# Fitting a helical minibinder to the sheet and loops of an Lrp/AsnC regulator

The chemical problem at this site is how to cover a mixed surface with helices. The target, an Lrp/AsnC family transcriptional regulator, presents strands on which hydrophobic and charged side chains sit side by side, bordered by loops with exposed backbone groups. A binder has to bury the greasy parts without leaving the polar ones unsatisfied.

Every structure and binding outcome below is computed, and none is measured.

Target sequence: MRLAYVLINCDIGKETAVLEELRRTQGVVEAHLLYGVYDVIAKVVGSSDEELRTIVVERIRRIPGVRHTLTMPVVE

Starting minibinder, 92 residues: SEEERNRAELSLFFEALAAFDKAGQEDATGIIVAEILLLLKHMKIPIDVSEEQIEEARRLYENEDFEEAWKVVKKHGLGEKVKKVQAELEAQ

The two are predicted to dock like this:
């Protein structure tokens, strides 16, 4: 199993809606609002690096209100 | 409650910090330390880190200067200070 932490910036006012959609997204196992540079952090689990990329590009980035993502895969 | 949510956020960041530090991922470690510092500041949890140090790391991180952000984190021992706060919180 492969693990990544994804930092997410949202359109203004969309943070809660994005958080709720993230928590319903396959591969996203945990998500929280933030108060720093980014608006949301998501913990993402997949079977491979390619699946992690698919979860981010094809699922997370397609959530209405997601403006920018920074993916930090754990390389072990 | 808001306090419970903030504690859950902080717990996830501590997990991330441990994972990236163990893996030797310096850029990711620096990013996570910076976010922890900002969250601790939001939660008004004291830490032995100056406002100038937090702002320097934040500015570099915000500009995606991740290598330089890590150098600031390393230079000032910010990771060690964050881990000390983690230990204090977990002892409560």
């Amino acid at each position: 199993m492969r693990l990544a932490y994804v930092l997410i910036n949202c359109d203004i006012g969309k943070e809660t809606a994005v958080l709720e959609e993230l928590r319903r997204t396959q591969g996203v196992v945990e998500a929280h609002l933030l108060y720093g540079v980014y608006d949301v952090i998501a913990k993402v689990v997949g079977s491979s690096d390619e699946e992690l990329r698919t979860i981010v590009v094809e699922r997370i980035r397609r959530i209405p209100g997601v403006r920018h993502t920074l993916t930090m895969p754990v390389v072990e | 409650s808001e306090e419970e949510r903030n504690r859950a956020e902080l717990s996830l960041f501590f997990e991330a910090l441990a994972a990236f530090d163990k893996a030797g991922q310096e850029d990711a470690t620096g990013i996570i330390v910076a976010e922890i510092l900002l969250l601790l500041k939001h939660m008004k949890i004291p830490i032995d880190v100056s406002e100038e140090q937090i702002e320097e790391a934040r500015r570099l991180y915000e500009n995606e200067d991740f290598e330089e952000a890590w150098k600031v984190v390393k230079k000032h021992g910010l990771g060690e200070k964050v881990k000390k706060v983690q230990a204090e919180l977990e002892a409560q």

Each round makes one substitution in the best design so far.

## Round 1: Glu15→Ile

Glu15, on the binder's first helix, forms a salt bridge with target Lys43. With Glu15→Ile, the predicted interaction is undermined. Isoleucine only grazes target Tyr5, and binder Leu12 loses its contact with target Lys43. New contacts elsewhere apparently cannot make up for the missing charge pair, so Glu15 stays.

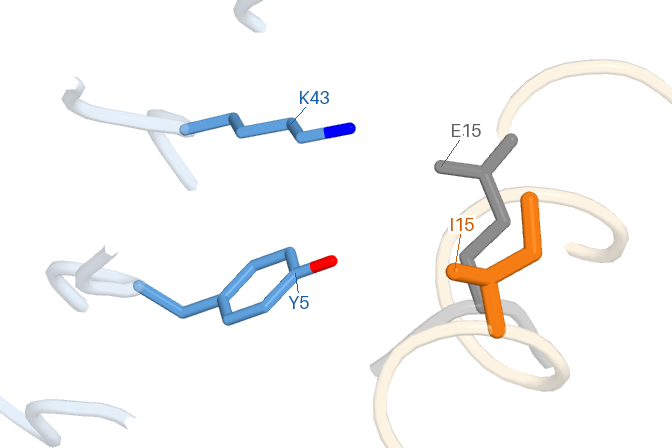
Glu15→Ile beside target Tyr5 and Lys43, with the old side chain gray, the new one orange and target residues blue. The close-ups each come from a single predicted structure, whose polar contacts are dashed; the description keeps to bonds found in a majority of the models.

## Round 2: Leu12→Tyr

Leu12, also on helix 1, lies against target Tyr5, Glu30, His32, Ile41 and Lys43. The modelled effect of Leu12→Tyr is a large drop in target engagement. Tyrosine keeps those neighbours and even adds a hydrogen bond to the backbone of target Lys43, so the contacts alone don't explain the loss. The ring may be too bulky for so enclosed a spot. Leucine is retained.

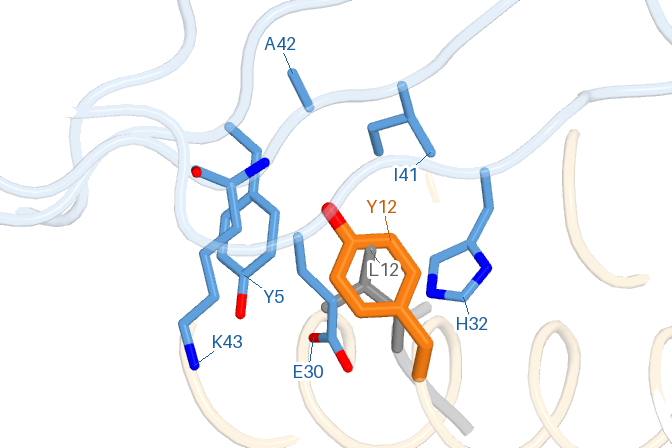
Leu12→Tyr among target Tyr5, Glu30, His32, Ile41 and Lys43.

## Round 3: Ala19→Ile

Further along helix 1, Ala19 touches target Val74. In this model, Ala19→Ile appears to leave binding no better or worse. Isoleucine reaches target Tyr5 as well as Val74, which suggests there is room here but little reward for filling it. Alanine stays.

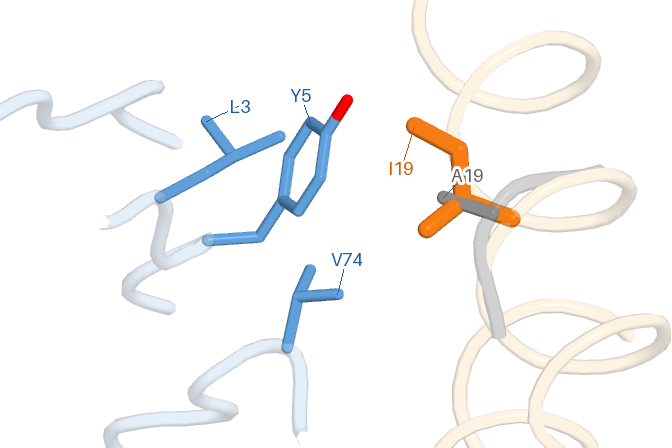
Ala19→Ile with target Leu3, Tyr5 and Val74.

## Round 4: Ala23→Val

Ala23, late in helix 1, only brushes target Val75. Applied to this binder, Ala23→Val yields a looser predicted complex. Valine rests against target Val74 and Glu76, while binder Gln25 loses its packing against that same Val74. The branched side chain probably gains its contacts at its neighbour's expense, and it is dropped.

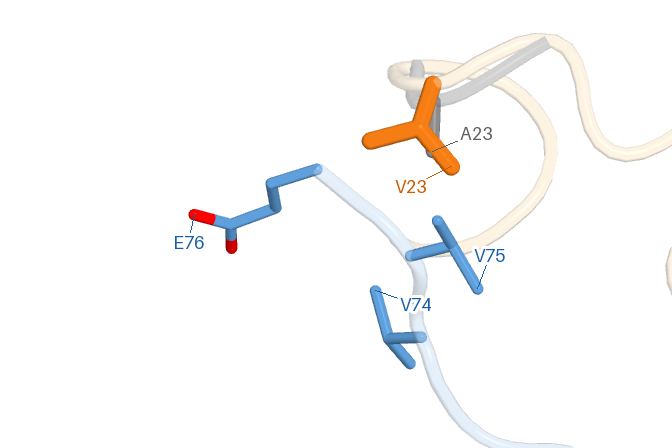
Ala23→Val next to target Val74, Val75 and Glu76.

## Round 5: Tyr61→Leu

Tyr61, on binder helix 3, sits against Val37 and Tyr38 in a target loop. What Tyr61→Leu does to predicted binding is strengthen it. Leucine keeps both partners, while binder Glu35 gains a hydrogen bond to the backbone of target Tyr38 and binder Ile31 reaches target Leu70. The smaller side chain may let helix 2 settle closer. Leu61 is carried forward.

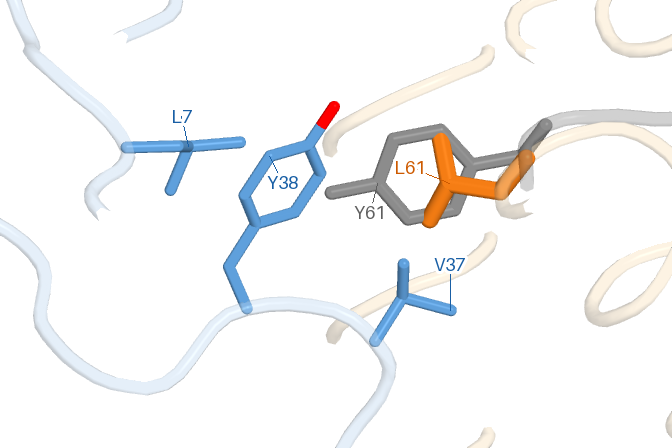
Tyr61→Leu with target Leu7, Val37 and Tyr38.

## Round 6: His42→Phe

His42, on binder helix 2, leans on target Tyr35. In the His42→Phe mutant, computed binding is preserved. Phenylalanine meets the same tyrosine, so the contact seems not to depend on histidine's nitrogens. With nothing gained, His42 remains.

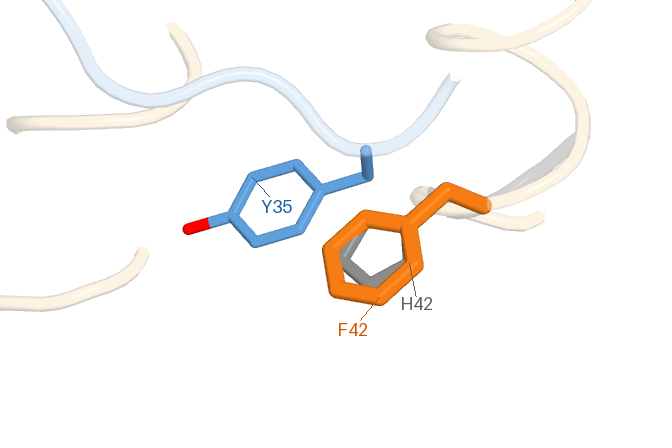
His42→Phe beside target Tyr35.

## Round 7: Gln25→Val

From a binder loop, Gln25 hydrogen bonds to the backbone of target Pro73 and Val75 and lies along Val74 and Val75. Gln25→Val undermines the modelled interaction. Valine makes only glancing contact with target Val75. Its side chain is shorter and cannot hydrogen bond, which likely accounts for the loss. Glutamine is kept.

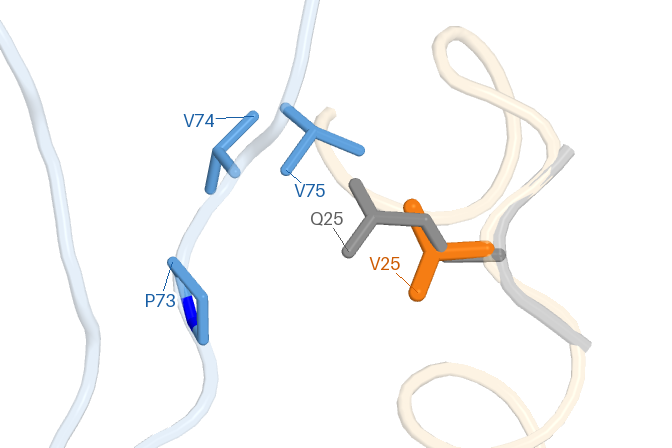
Gln25→Val alongside target Pro73, Val74 and Val75.

## Round 8: Phe20→Trp

Phe20, on helix 1, nestles among target Tyr5, Met72 and Val74. With Phe20→Trp, predicted engagement falls far below that of the best design so far. Tryptophan retains these partners and adds a hydrogen bond to the backbone of target Pro73, but binder Ile31 comes away from target Leu70. Perhaps the larger ring props the surfaces apart. Phe20 stays.

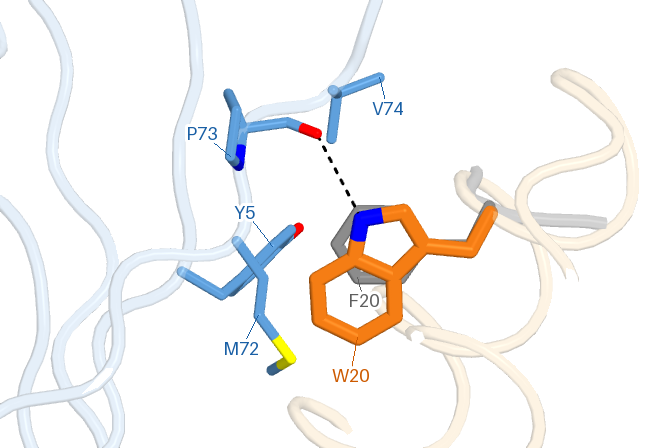
Phe20→Trp among target Tyr5, Met72, Pro73 and Val74.

## Round 9: Ile31→Trp

Ile31, on binder helix 2, covers Leu70 and Met72 on a target strand. In this model, Ile31→Trp appears to leave the binder far worse at holding the target.

Tryptophan keeps target Met72 but trades Leu70 for Leu7. Binder Glu35 loses its hydrogen bonds to the backbone of target Val37 and Tyr38, and binder Glu15 loses its bond to target Tyr5, although binder Glu64 gains one to target Tyr38. Such scattered changes suggest that the bulk shifts the whole binder. Isoleucine is retained.

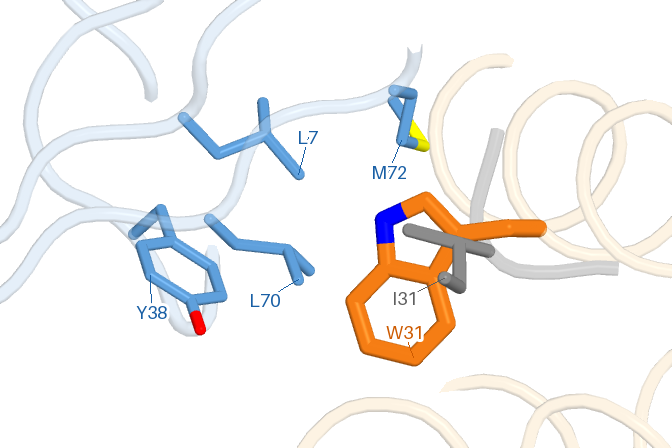
Ile31→Trp with target Leu7, Tyr38, Leu70 and Met72.

## Round 10: Phe13→Leu

Phe13, on helix 1, contacts target Leu34 and Ile41. Applied to this design, Phe13→Leu is predicted to yield a tighter binder. Leucine keeps only target Leu34, and binder Ile31 slips off target Leu70, but binder Glu9 and Glu35 now reach target Leu33 and Gly36, respectively. Binder Glu15 also comes near the like-charged target Glu30.

These mixed changes offer no clear explanation, though a smaller hydrophobe may seat the helix more comfortably. Leu13 joins Leu61 in the best design so far.

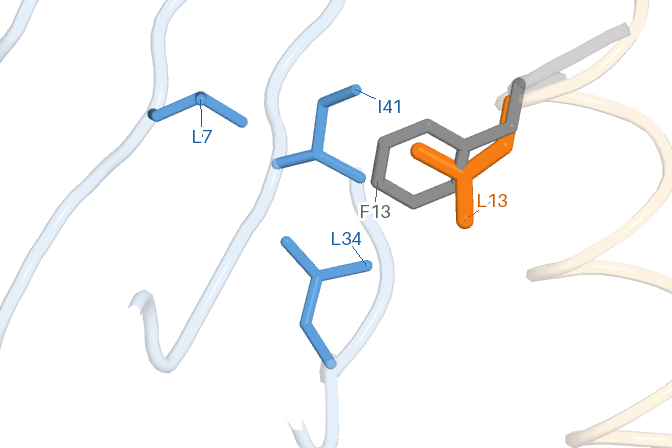
Phe13→Leu near target Leu7, Leu34 and Ile41.

## Round 11: Glu9→Ala

Glu9, early in helix 1, now touches target His32, Leu33 and Tyr35. What Glu9→Ala does to computed binding is strengthen it. Alanine touches only target His32, and binder Ile31 regains target Leu70. Plausibly a long polar side chain costs more in crowding and lost hydration than its contacts repay. Ala9 is carried forward.

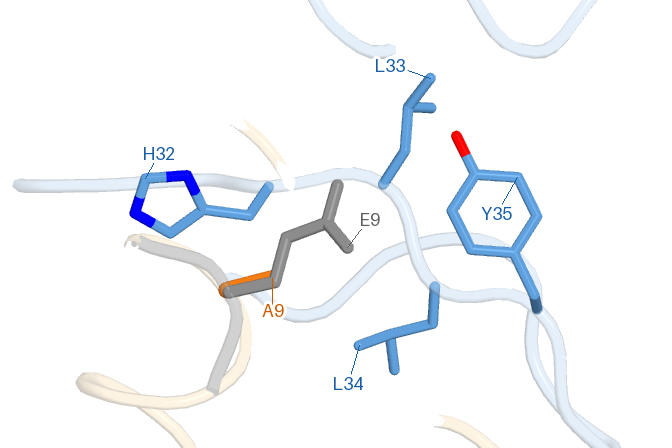
Glu9→Ala with target His32, Leu33, Leu34 and Tyr35.

## Round 12: Arg58→Ala

Arg58, on binder helix 3, just skims target Val37. The Arg58→Ala mutant preserves predicted binding. Alanine is equally marginal there, suggesting that neither the charge nor the length of arginine contributes much. The substitution is not adopted.

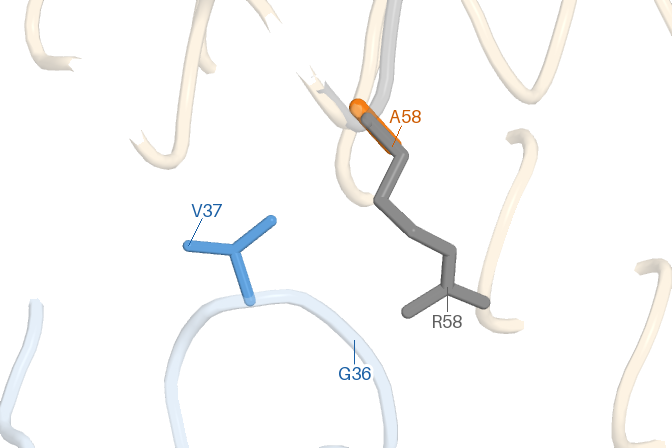
Arg58→Ala near target Gly36 and Val37.

## Round 13: Ala28→Asn

Ala28, on binder helix 2, scarcely reaches target Met72. Under Ala28→Asn, the modelled interaction is undisturbed. Asparagine makes fuller contact with the methionine, but a polar amide probably earns little against a nonpolar side chain. Ala28 remains.

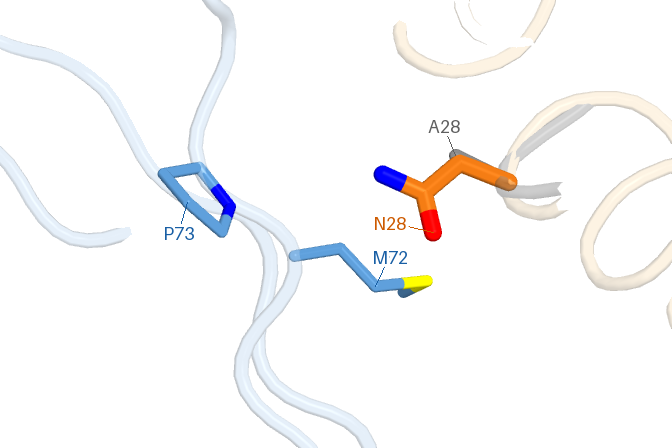
Ala28→Asn beside target Met72 and Pro73.

## Round 14: Ala9→His

Back on helix 1, Ala9 rests on target His32. The expected effect of Ala9→His is weaker engagement than in the best design so far. Histidine touches target His32 and Leu33 and hydrogen bonds to the latter's backbone. Both glutamate and histidine thus make more contacts than alanine yet fare worse, which points to a preference for small size. Alanine stays.

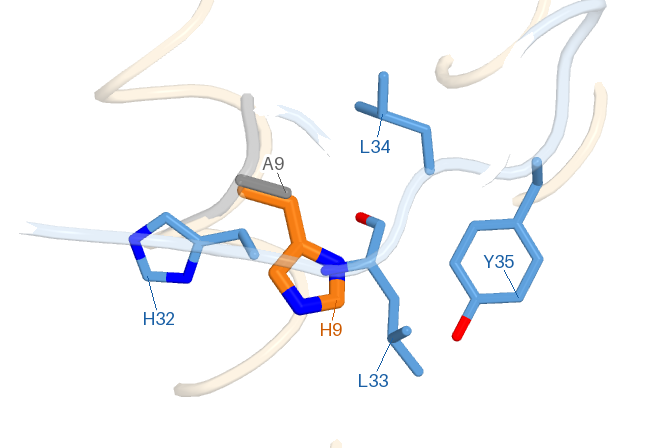
Ala9→His with target His32, Leu33, Leu34 and Tyr35.

## Round 15: Glu62→Lys

Glu62, on binder helix 3, lies against target Val37. In this model, Glu62→Lys appears to make the binder neither better nor worse. Lysine keeps the contact despite the reversed charge, probably because either residue can offer methylene groups to the valine. Glu62 is kept.

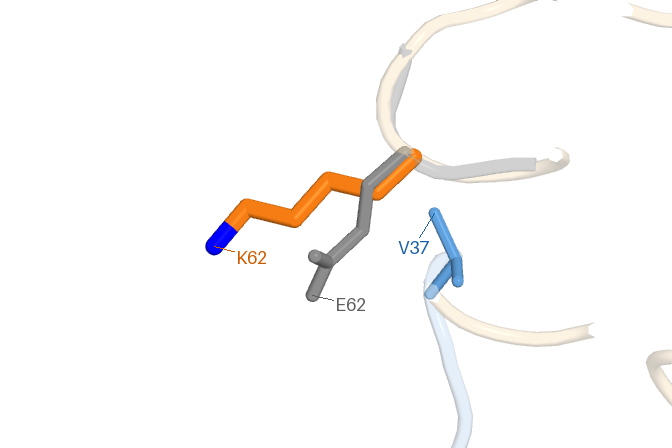
Glu62→Lys beside target Val37.

## Round 16: Asn6→Asp

Asn6, near the start of helix 1, has only a light contact with target Tyr35. Asn6→Asp yields a binder predicted to match the best design so far. Aspartate is just as peripheral, so its charge presumably stays in water. Asn6 remains.

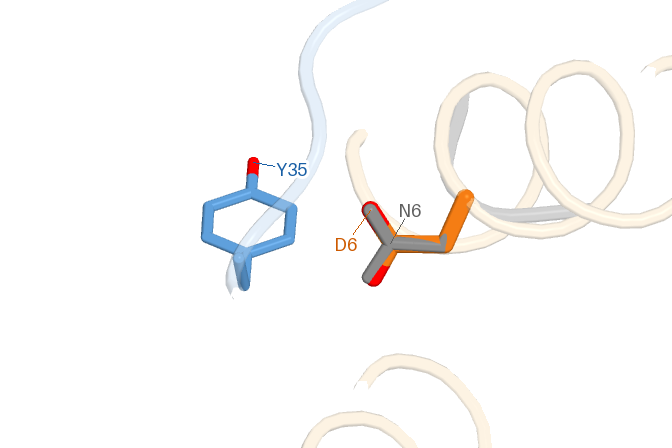
Asn6→Asp near target Tyr35.

## Round 17: Glu62→Trp

Binder Glu62 still has target Val37 as its partner. What Glu62→Trp does to modelled binding is leave it as is. The indole touches that valine and finds nothing more. With acidic, basic and aromatic residues all comparable, this looks like a permissive edge position, and glutamate stays.

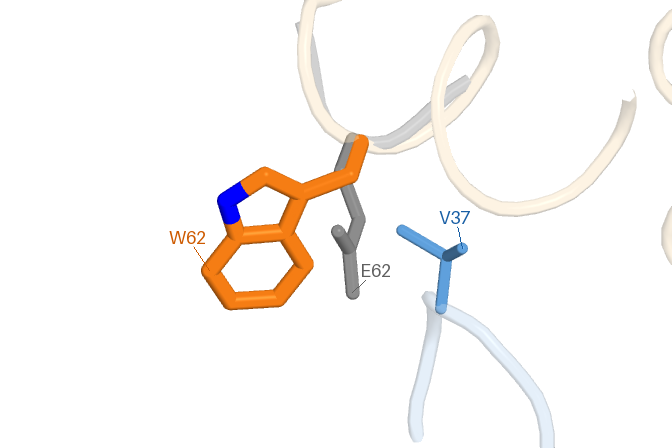
Glu62→Trp beside target Val37.

## Round 18: His42→Tyr

On helix 2, binder His42 meets target Tyr35. In the His42→Tyr mutant, predicted binding is preserved. Tyrosine makes the same contact, as phenylalanine does, so any of these rings seems adequate. The design keeps histidine.

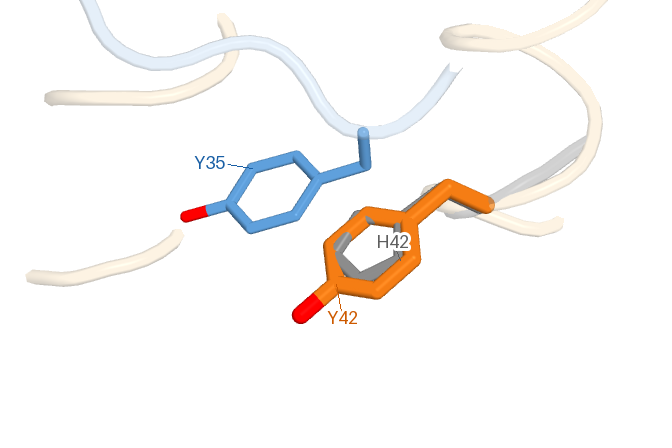
His42→Tyr next to target Tyr35.

## Round 19: Leu38→Phe

Leu38, on binder helix 2, sits over target Gly36. Leu38→Phe leaves the computed interaction undisturbed. The ring extends to target Val37 as well, but binder Ile31 loses target Leu70 and binder Leu61 loses target Tyr38. The gain and the losses may simply cancel, and leucine is retained.

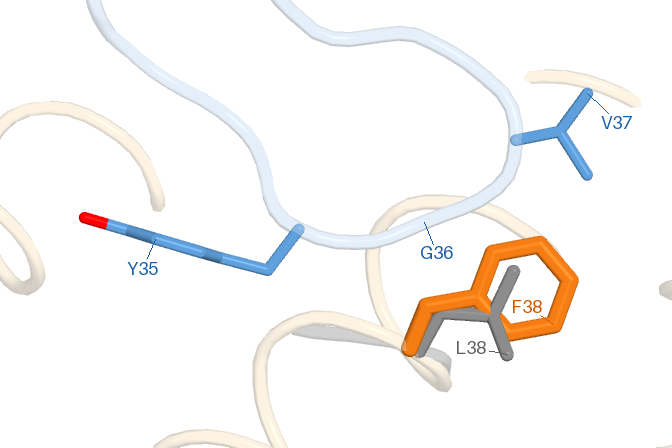
Leu38→Phe with target Tyr35, Gly36 and Val37.

## Glu9→Ala + Phe13→Leu + Tyr61→Leu

The best design overall carries Glu9→Ala + Phe13→Leu + Tyr61→Leu, each a move to a smaller side chain. It is predicted to bind far better than the start, and its interface is modelled with confidence.

Final sequence: SEEERNRAALSLLFEALAAFDKAGQEDATGIIVAEILLLLKHMKIPIDVSEEQIEEARRLLENEDFEEAWKVVKKHGLGEKVKKVQAELEAQ

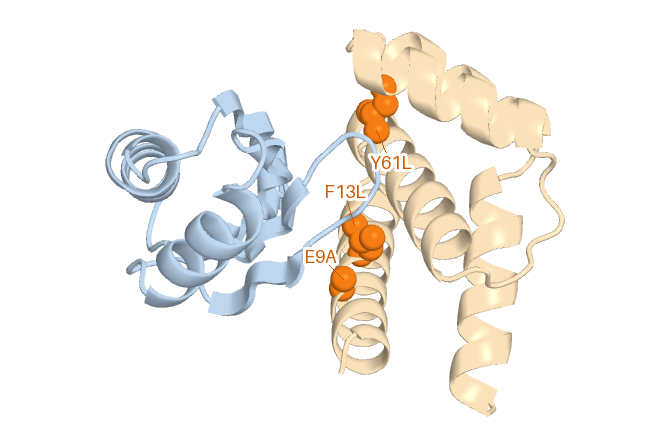
The final complex, with the target pale blue, the binder pale orange and the side chains that differ from the start as orange spheres.

## What this target wants from a binder

The predictions favor closely fitted hydrophobes over the sheet: binder Leu12 against target Tyr5, His32 and Ile41, binder Phe20 against target Tyr5, Met72 and Val74, and binder Ile31 against target Leu70 and Met72. Around that core, they prefer alanine at binder position 9 and leucine over the original aromatics at 13 and 61.

They also favor keeping particular polar contacts: binder Glu15 paired with target Lys43, and binder Gln25 bonded to the backbone of target Pro73 and Val75. Binder Glu35 similarly holds the backbone of target Val37 and Tyr38, though no substitution tests it directly. Binder positions 6, 19, 28, 38, 42, 58 and 62 tolerate the replacements tried without benefiting.

The main thing to avoid is extra bulk in the core, since larger aromatics at binder positions 12, 20 and 31 bring the steepest predicted losses. Valine at 23 and histidine at 9 are also disfavored. In these models, a new hydrogen bond is not reason enough to enlarge a side chain that already fits.